Researcher: The target is a ParE-like toxin of a type II ParDE toxin-antitoxin system, from the Bacteroidota/Chlorobiota group. Its sequence, possibly a single domain, is: MNFDVLVEPLAKEDIQQAIIFYEERKEGLGKESELELHHYFKILETNPFFQIKYDSVHCLPLKKFPFMIHFTLNEEYRKVIVRAVFHTSRNPQEWGTR

The starting design, a 78-residue minibinder, is: GIDEDLSEEVKEIIAEPIRGWLKQAIKVLKKFLKKQKDPKKRKRIKKLIKLFKKLKKNPLEFTPEQMLAFKEVYKDNQ

Folding the sequences together gives this model.
Amino acid sequence: MNFDVLVEPLAKEDIQQAIIFYEERKEGLGKESELELHHYFKILETNPFFQIKYDSVHCLPLKKFPFMIHFTLNEEYRKVIVRAVFHTSRNPQEWGTR
Amino acid sequence: GIDEDLSEEVKEIIAEPIRGWLKQAIKVLKKFLKKQKDPKKRKRIKKLIKLFKKLKKNPLEFTPEQMLAFKEVYKDNQ
């Protein structure tokens, strides 16, 4: 019953920028944020149904770092498509348009 | 939510961008409020502005659900 988690290029860019943001400010902190994000991606492989939903987009907030994973779910093909990873290092307007 | 056992240095690294985000989000919401005519939508915007102003004083209480609330309001006011 596992889902394939696929991260779109723009979401990969979101993640990389947030990791760099933290690592520039304290060595190792970017890695800590990446590890928490990885933990949540593993959760999505087995339980993509735990989320806050609007329209067809599912939202999964992280607990330690201020990330929010936005994904769409294709149950027929067992795919989770991560469309964006919101982080407070981005302007609210950038978030609002995606 | 930020873990309580994080160092004070790490807490500030996390808190500062949250304060900046909230400051900018309030500016956006105020622009929407000037243009919005629907009393129910205006009330929702005002409520969110009030909440975000409060959170600037305690940024580590900011939650991702509040980010989602902002996105929903943004979508309704584009």

Where does it sit?

Modeller: Its first and third helices lie across a target surface that includes the helix around Tyr22, the stretch from Tyr54 to Met68, and the region from Phe86 to Thr97. All structures and outcomes here are computed predictions, with no experimental testing behind them. Each variant mutates the template, meaning the best binder so far.

Researcher: What happens to binding with glutamate 9 to glutamine and proline 17 to tyrosine?

Modeller: It is predicted to fall sharply. In the template, Glu9 forms a salt bridge with target Lys26, and Pro17 rests against target Phe21 and Thr88. The variant has no reliable bound structure, so either the lost charge or the added bulk could be responsible.

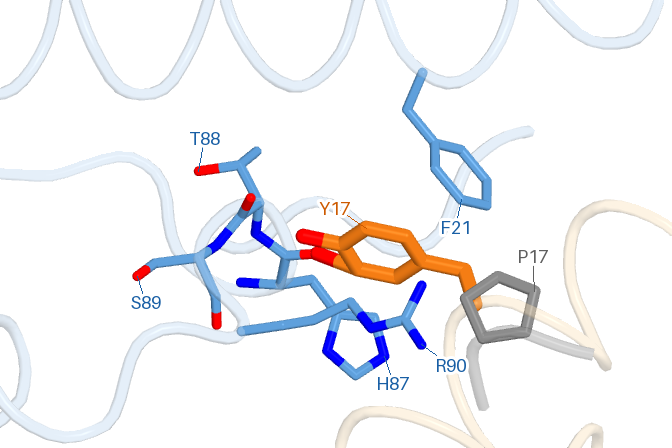
Proline 17 to tyrosine near target Phe21 and Thr88, with the old side chain gray, the new one orange and target residues blue. Only one of the repeated predictions is pictured each time, with dashes for its possible hydrogen bonds; the text counts only contacts that most of the models share.

Researcher: Are alanine 25 to glutamate and lysine 71 to glutamate likely to make the binder stickier?

Modeller: No, likely far less sticky. Binder Ala25 touches target Pro92, while Lys71 lies against target Tyr54 and Trp95 and hydrogen-bonds to the Trp95 backbone. Glutamate cannot donate that bond, and negative charges may suit these largely nonpolar neighbours poorly. No dependable pose emerges to check this.

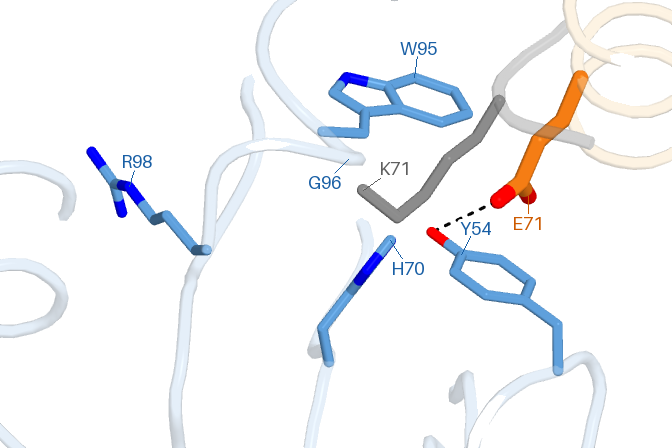
Lysine 71 to glutamate, with target Tyr54 and Trp95.

Researcher: After isoleucine 13 to lysine and phenylalanine 70 to alanine, does binding go down?

Modeller: Yes, steeply, the prediction says. Binder Ile13 nestles among target Tyr22, Arg25, Lys26 and Leu29, and Phe70 covers target Pro92. The variant's placement is uncertain, but it plausibly suffers from a positive charge beside basic residues, the missing ring, or both.

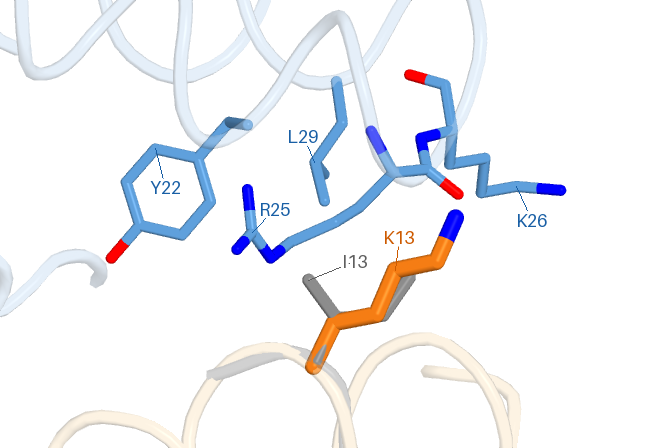
Isoleucine 13 to lysine, overlaid on the earlier design's pose, with target Tyr22, Arg25, Lys26 and Leu29.

Researcher: How does binding respond to isoleucine 18 to valine and proline 64 to serine?

Modeller: It likely stays put. Binder Val18 still reaches target Thr88. Ser64 keeps proline's contact with target Pro61 and trades the one with Met68 for hydrogen bonds to the backbone of target Leu62 and Phe67. Gains and losses may cancel, and the starting design remains the template.

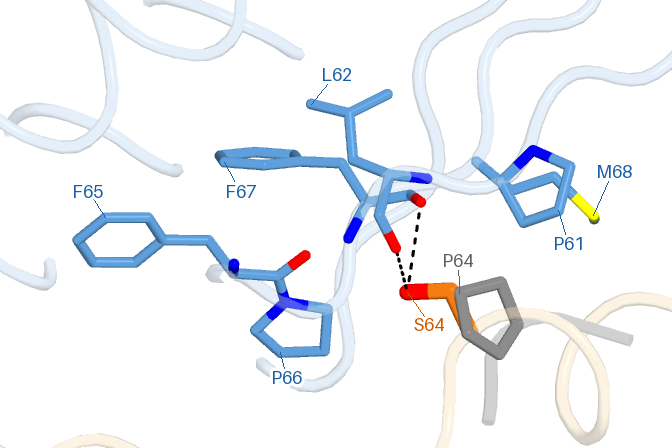
Proline 64 to serine, with target Pro61, Leu62, Phe67 and Met68.

Researcher: Would isoleucine 13 to tryptophan, methionine 67 to tyrosine and lysine 75 to tyrosine tighten the grip?

Modeller: No, it is expected to be much weaker. Large rings replace binder Ile13 on the target helix and Met67 against target Phe86 and Thr88, and the Lys75 salt bridge to target Asp55 becomes impossible. Crowding is conceivable, but there is no trustworthy pose to show it.

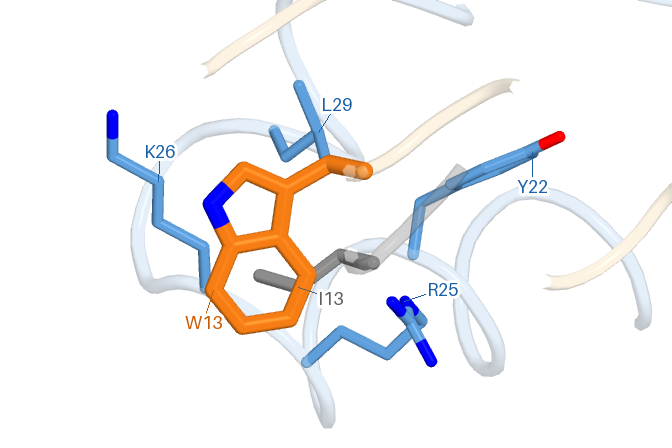
Isoleucine 13 to tryptophan, with target Tyr22, Arg25, Lys26 and Leu29.

Researcher: Does binding drop with isoleucine 13 to alanine, isoleucine 14 to valine and proline 17 to leucine?

Modeller: Yes, a large drop is predicted. The binder loses bulk at Ile13 and at Ile14, which meets target Phe65 and Pro66, and gains it beside target Phe21. This may spoil the first helix's fit, though again no convincing complex is modelled.

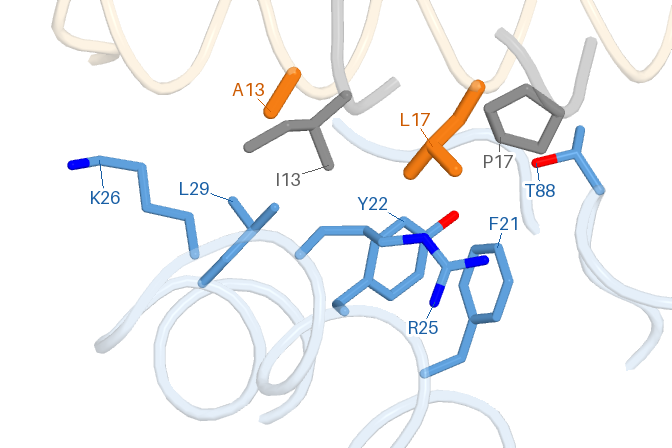
Isoleucine 13 to alanine and proline 17 to leucine, with target Phe21, Tyr22, Leu29 and Thr88.

Researcher: What do glutamate 65 to leucine and tyrosine 74 to methionine do to binding?

Modeller: Probably very little, so the template stands. Binder Glu65 has no stable partner, and leucine only grazes target Ile52. Met74 keeps tyrosine's contact with target Gly96 and swaps Thr97 for Gln93, suggesting a tolerant position.

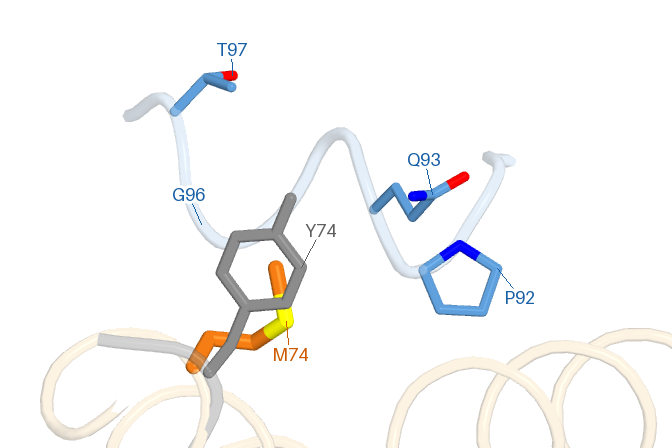
Tyrosine 74 to methionine, with target Gln93, Gly96 and Thr97.

Researcher: Is the binder stickier with valine 28 to leucine, proline 64 to serine and lysine 71 to tyrosine?

Modeller: Yes, likely stickier, and this becomes the template. The longer Leu28 reaches target Pro92 as well as Gln93, and Ser64 again bonds to the target backbone. Tyr71 gives up lysine's contact with target Tyr54 but settles against Met68, Phe86, Pro92 and Trp95, hydrogen-bonding to the Pro92 backbone. An aromatic ring plausibly suits that hydrophobic patch, although the three mutations cannot be credited separately.

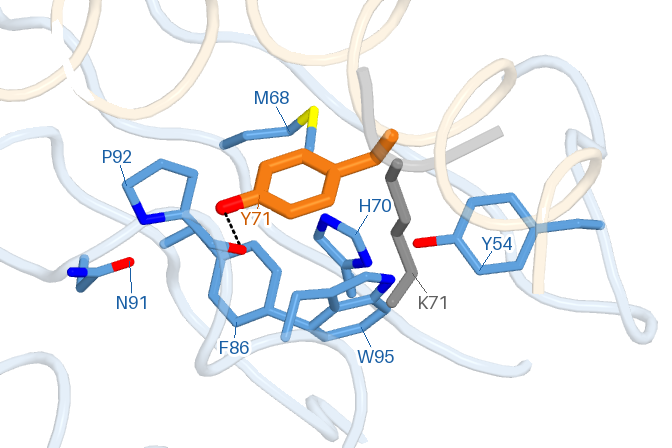
Lysine 71 to tyrosine, with target Met68, Phe86, Pro92 and Trp95.

Researcher: Do glutamate 72 to tryptophan and tyrosine 74 to histidine lower binding?

Modeller: No, predicted binding stays level, and neither is kept. Binder position 72 exchanges a salt bridge with target Lys53 for contact with Tyr54. His74 preserves tyrosine's contact with target Gly96 and its bond to the Gln93 backbone. It looks like an even trade, despite binder Ser64 losing its hydrogen bonds.

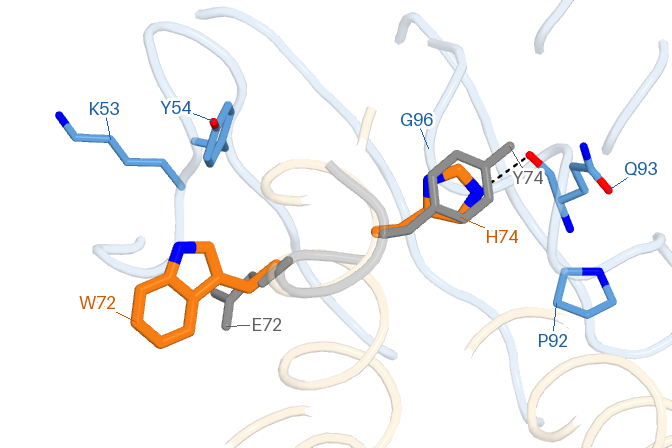
Glutamate 72 to tryptophan and tyrosine 74 to histidine, with target Lys53, Tyr54, Gln93 and Gly96.

Researcher: Where does binding go with aspartate 3 to glycine and proline 17 to tyrosine?

Modeller: Likely down. Binder Gly3 gains a backbone hydrogen bond with target Lys64, where aspartate has no steady contact. Tyr17 keeps target Phe21 and bonds to Arg25, but abandons Thr88 and Ser89, while binder Ile13 loses target Tyr22. The ring may be too large to sit where proline does.

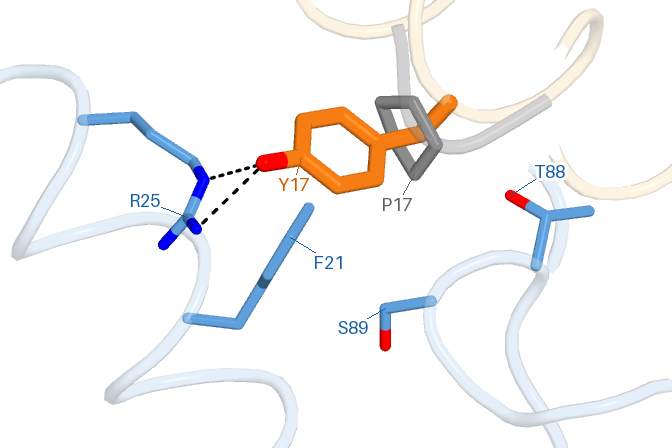
Proline 17 to tyrosine, with target Phe21, Arg25, Thr88 and Ser89.

Researcher: Should alanine 25 to leucine and leucine 68 to methionine strengthen binding?

Modeller: No, it is predicted to weaken greatly. Binder Leu25 meets target Pro92 more fully than alanine does. But Leu68 sits against target Lys53, Cys59 and Met68, whereas methionine merely brushes Ile52, and binder Ser64 loses its backbone bonds. Either mutation might unseat the third helix.

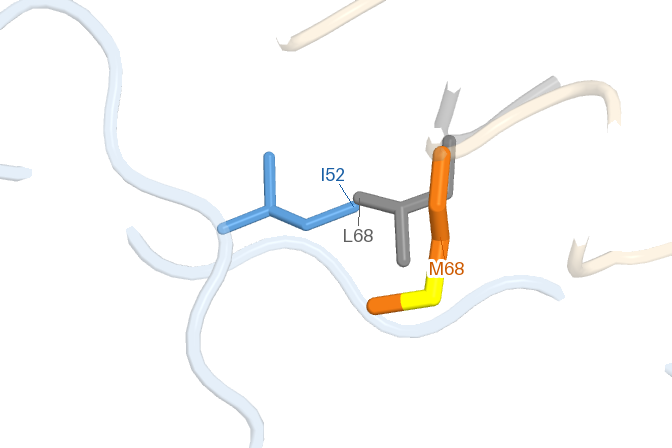
Leucine 68 to methionine near target Ile52, with the old binder overlaid on the new pose.

Researcher: Is binding reduced by methionine 67 to lysine, leucine 68 to valine and phenylalanine 70 to glutamine?

Modeller: Yes, heavily, in the model. Binder Lys67 loses methionine's contact with target Phe86 and only skims Pro66, Phe67 and Met68. The shorter Val68 retains just target Met68, and Gln70 hardly reaches target Pro92. Together they probably strip away too much hydrophobic packing.

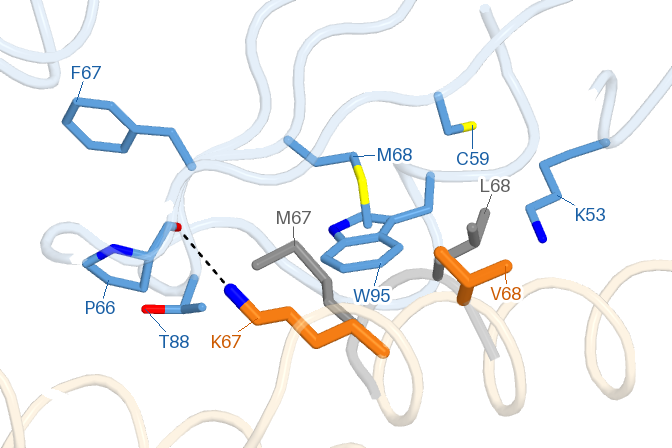
Methionine 67 to lysine and leucine 68 to valine, with target Cys59, Pro66, Phe67 and Met68.

Researcher: What happens with glutamine 24 to asparagine and glutamine 66 to tyrosine?

Modeller: Binding likely goes up, making this the new template. The shorter Asn24 adds target Asn91 to the existing Pro92 contact, and binder Met67 gains target His87. Binder position 66 has no consistent target contact before or after, so any contribution from it is unexplained.

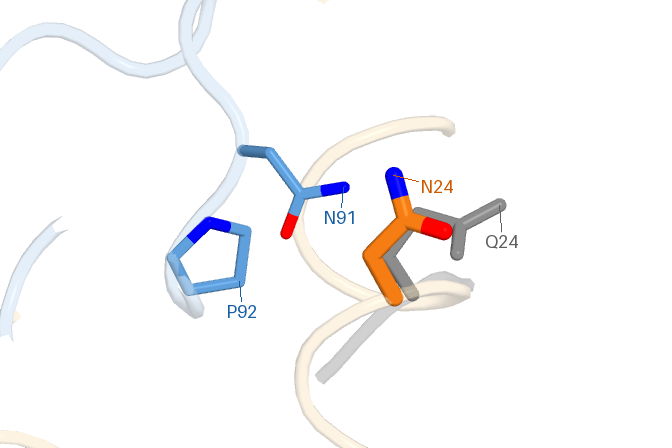
Glutamine 24 to asparagine, with target Asn91 and Pro92.

Researcher: Do leucine 6 to phenylalanine and lysine 75 to leucine make it stickier?

Modeller: Yes, likely stickier, and both join the template. Binder Leu6 has no lasting partner, whereas Phe6 lies against target Lys64 and Phe65, whose aliphatic stem and ring could suit an aromatic neighbour. Leu75 drops lysine's contact with target Tyr54, but binder Glu72 now touches and hydrogen-bonds to that tyrosine. Either change could contribute.

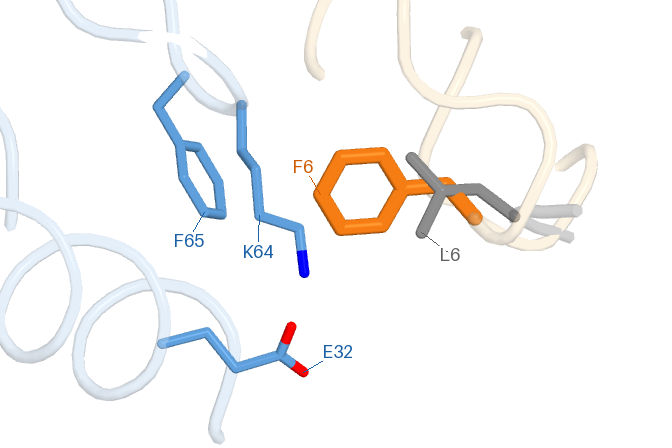
Leucine 6 to phenylalanine, with target Glu32, Lys64 and Phe65.

Researcher: Does binding fall after proline 17 to glycine, isoleucine 18 to valine and asparagine 24 to aspartate?

Modeller: No, it is expected to hold level, so the template is unchanged. Binder Gly17 and Val18 touch the target only lightly around Thr88, while Asp24 keeps target Asn91 and Pro92. A new salt bridge from binder Glu16 to target Arg25 may offset the thinner packing.

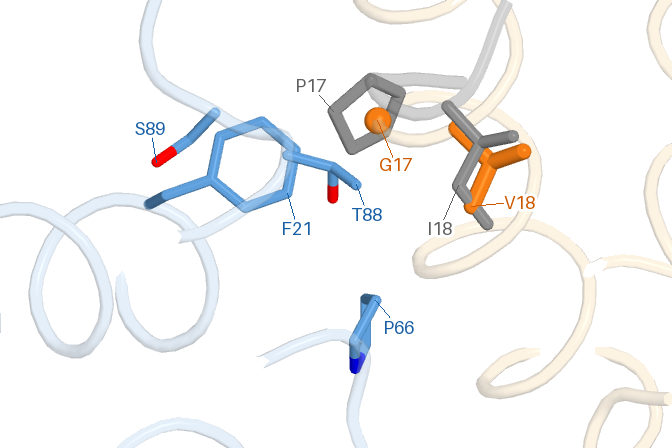
Proline 17 to glycine and isoleucine 18 to valine, with target Phe21, Pro66 and Thr88.

Researcher: How does binding fare with proline 17 to glutamine and serine 64 to phenylalanine?

Modeller: It likely falls a long way. Binder Gln17 keeps proline's partners and adds hydrogen bonds to target Tyr22, His87 and Thr88. Phe64 spreads along the target loop but loses serine's contact with Pro61 and its bond to the Leu62 backbone. Binder Ile14 and Met67 lose target Tyr22 and Phe86, respectively, so the added bulk may distort the fit despite the new bonds.

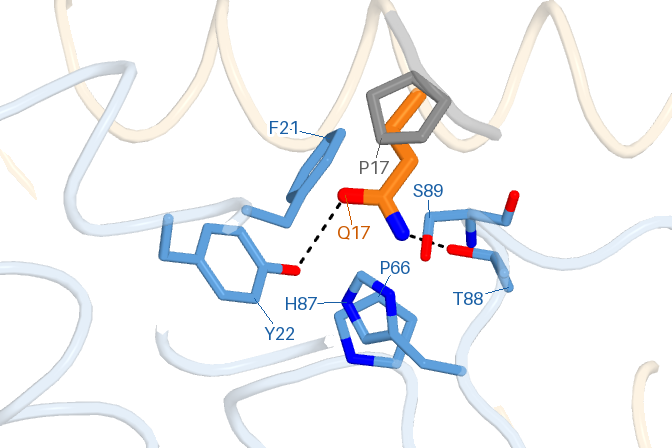
Proline 17 to glutamine, with target Phe21, Tyr22, His87 and Thr88.

Researcher: Would phenylalanine 6 to tyrosine and glutamate 72 to proline improve the hold?

Modeller: No, the predicted hold is weaker. Binder Tyr6 only grazes target Glu32, Lys64 and Phe65, where phenylalanine sits firmly on the latter two. Pro72 still touches target Tyr54 but loses the hydrogen bond, and proline may also disturb the binder's helix.

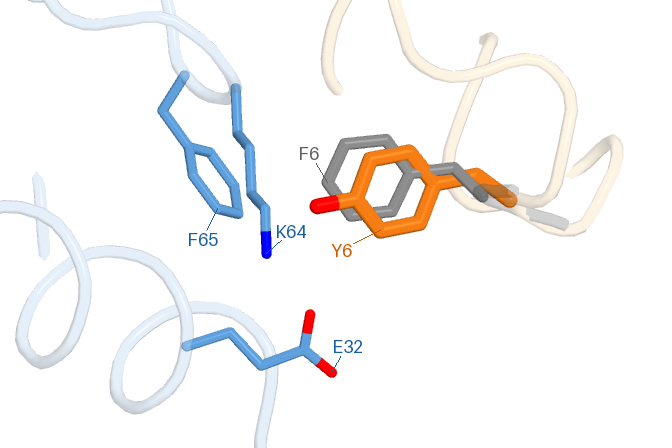
Phenylalanine 6 to tyrosine, with target Glu32, Lys64 and Phe65.

Researcher: Does binding decline with asparagine 24 to glutamine and serine 64 to proline?

Modeller: Yes, it likely declines. Both restore starting residues. Binder Gln24 loses target Asn91, and Pro64, though still against target Pro61 and Pro66, cannot donate a hydrogen bond to the Leu62 backbone. At least one of the template's two residues therefore seems useful.

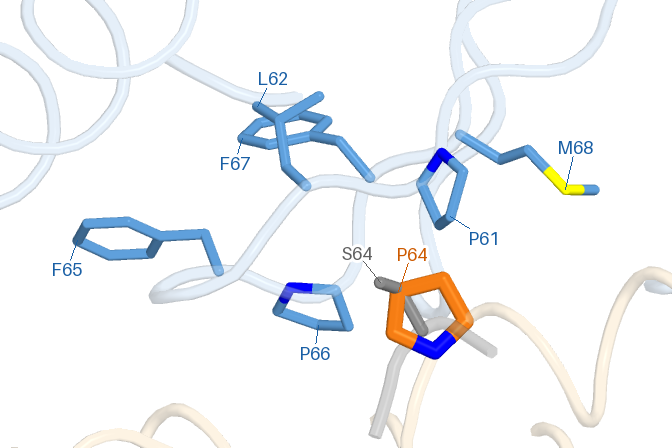
Serine 64 to proline, with target Pro61, Leu62, Pro66 and Phe67.

Researcher: What becomes of binding with phenylalanine 6 to glutamate, phenylalanine 62 to leucine and methionine 67 to tyrosine?

Modeller: A steep fall is predicted. Binder Glu6 lets go of target Lys64 and Phe65, and Leu62 no longer reaches target Thr88. Tyr67 gains target Trp95 but loses Phe67, Phe86 and His87. Flexible methionine may follow that surface better than a rigid ring, though the other losses could matter as much.

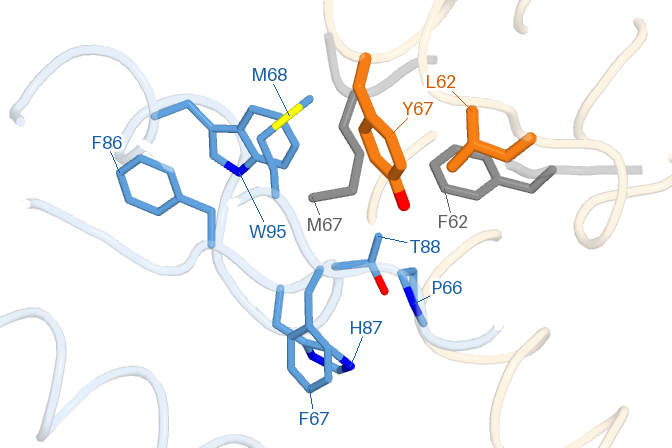
Methionine 67 to tyrosine and phenylalanine 62 to leucine, with target Phe67, Phe86, His87, Thr88 and Trp95.

Researcher: Which design is best overall?

Modeller: The template carrying Phe6, Asn24, Leu28, Ser64, Tyr66, Tyr71 and Leu75. It is predicted to bind far better than the start, with a confidently modelled interface. Its sequence is: GIDEDFSEEVKEIIAEPIRGWLKNAIKLLKKFLKKQKDPKKRKRIKKLIKLFKKLKKNPLEFTSEYMLAFYEVYLDNQ

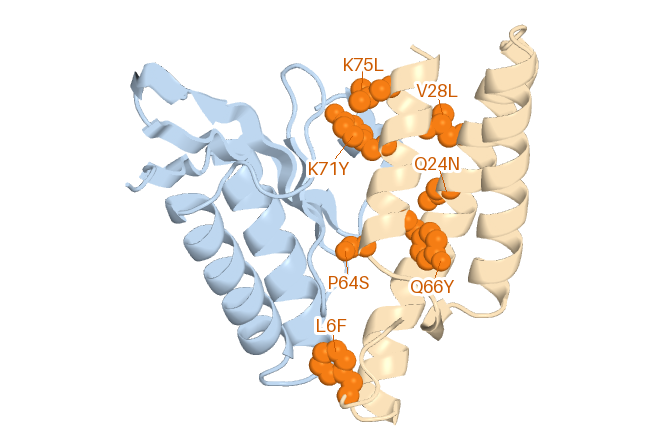
The final complex, with the target pale blue, the binder pale orange and side chains that differ from the start as orange spheres.

Researcher: So what does this target want from a binder?

Modeller: The predictions favor well-fitted hydrophobic side chains, though mutations always come in groups, so each preference is an inference. Along the binder's first helix, that means Ile13 against target Tyr22 and Leu29, Ile14 against target Phe65 and Pro66, and something small at 17, with Phe6 nearby on target Lys64 and Phe65. On the third helix, they favor Met67, Leu68 and aromatic Tyr71 over the patch around target Cys59, Met68 and Phe86, with binder Phe70 covering target Pro92.

They also favor a few polar partners: binder Glu9 for target Lys26, a small hydrogen-bond donor at 64 for the target Leu62 backbone, and a short side chain at 24 beside target Asn91. Binder positions 18 and 74 appear more forgiving. They disfavor bulk at binder positions 17 and 64, the replacements tried for Ile13, Met67, Leu68 and Phe70, and new charges on the hydrophobic contact surface.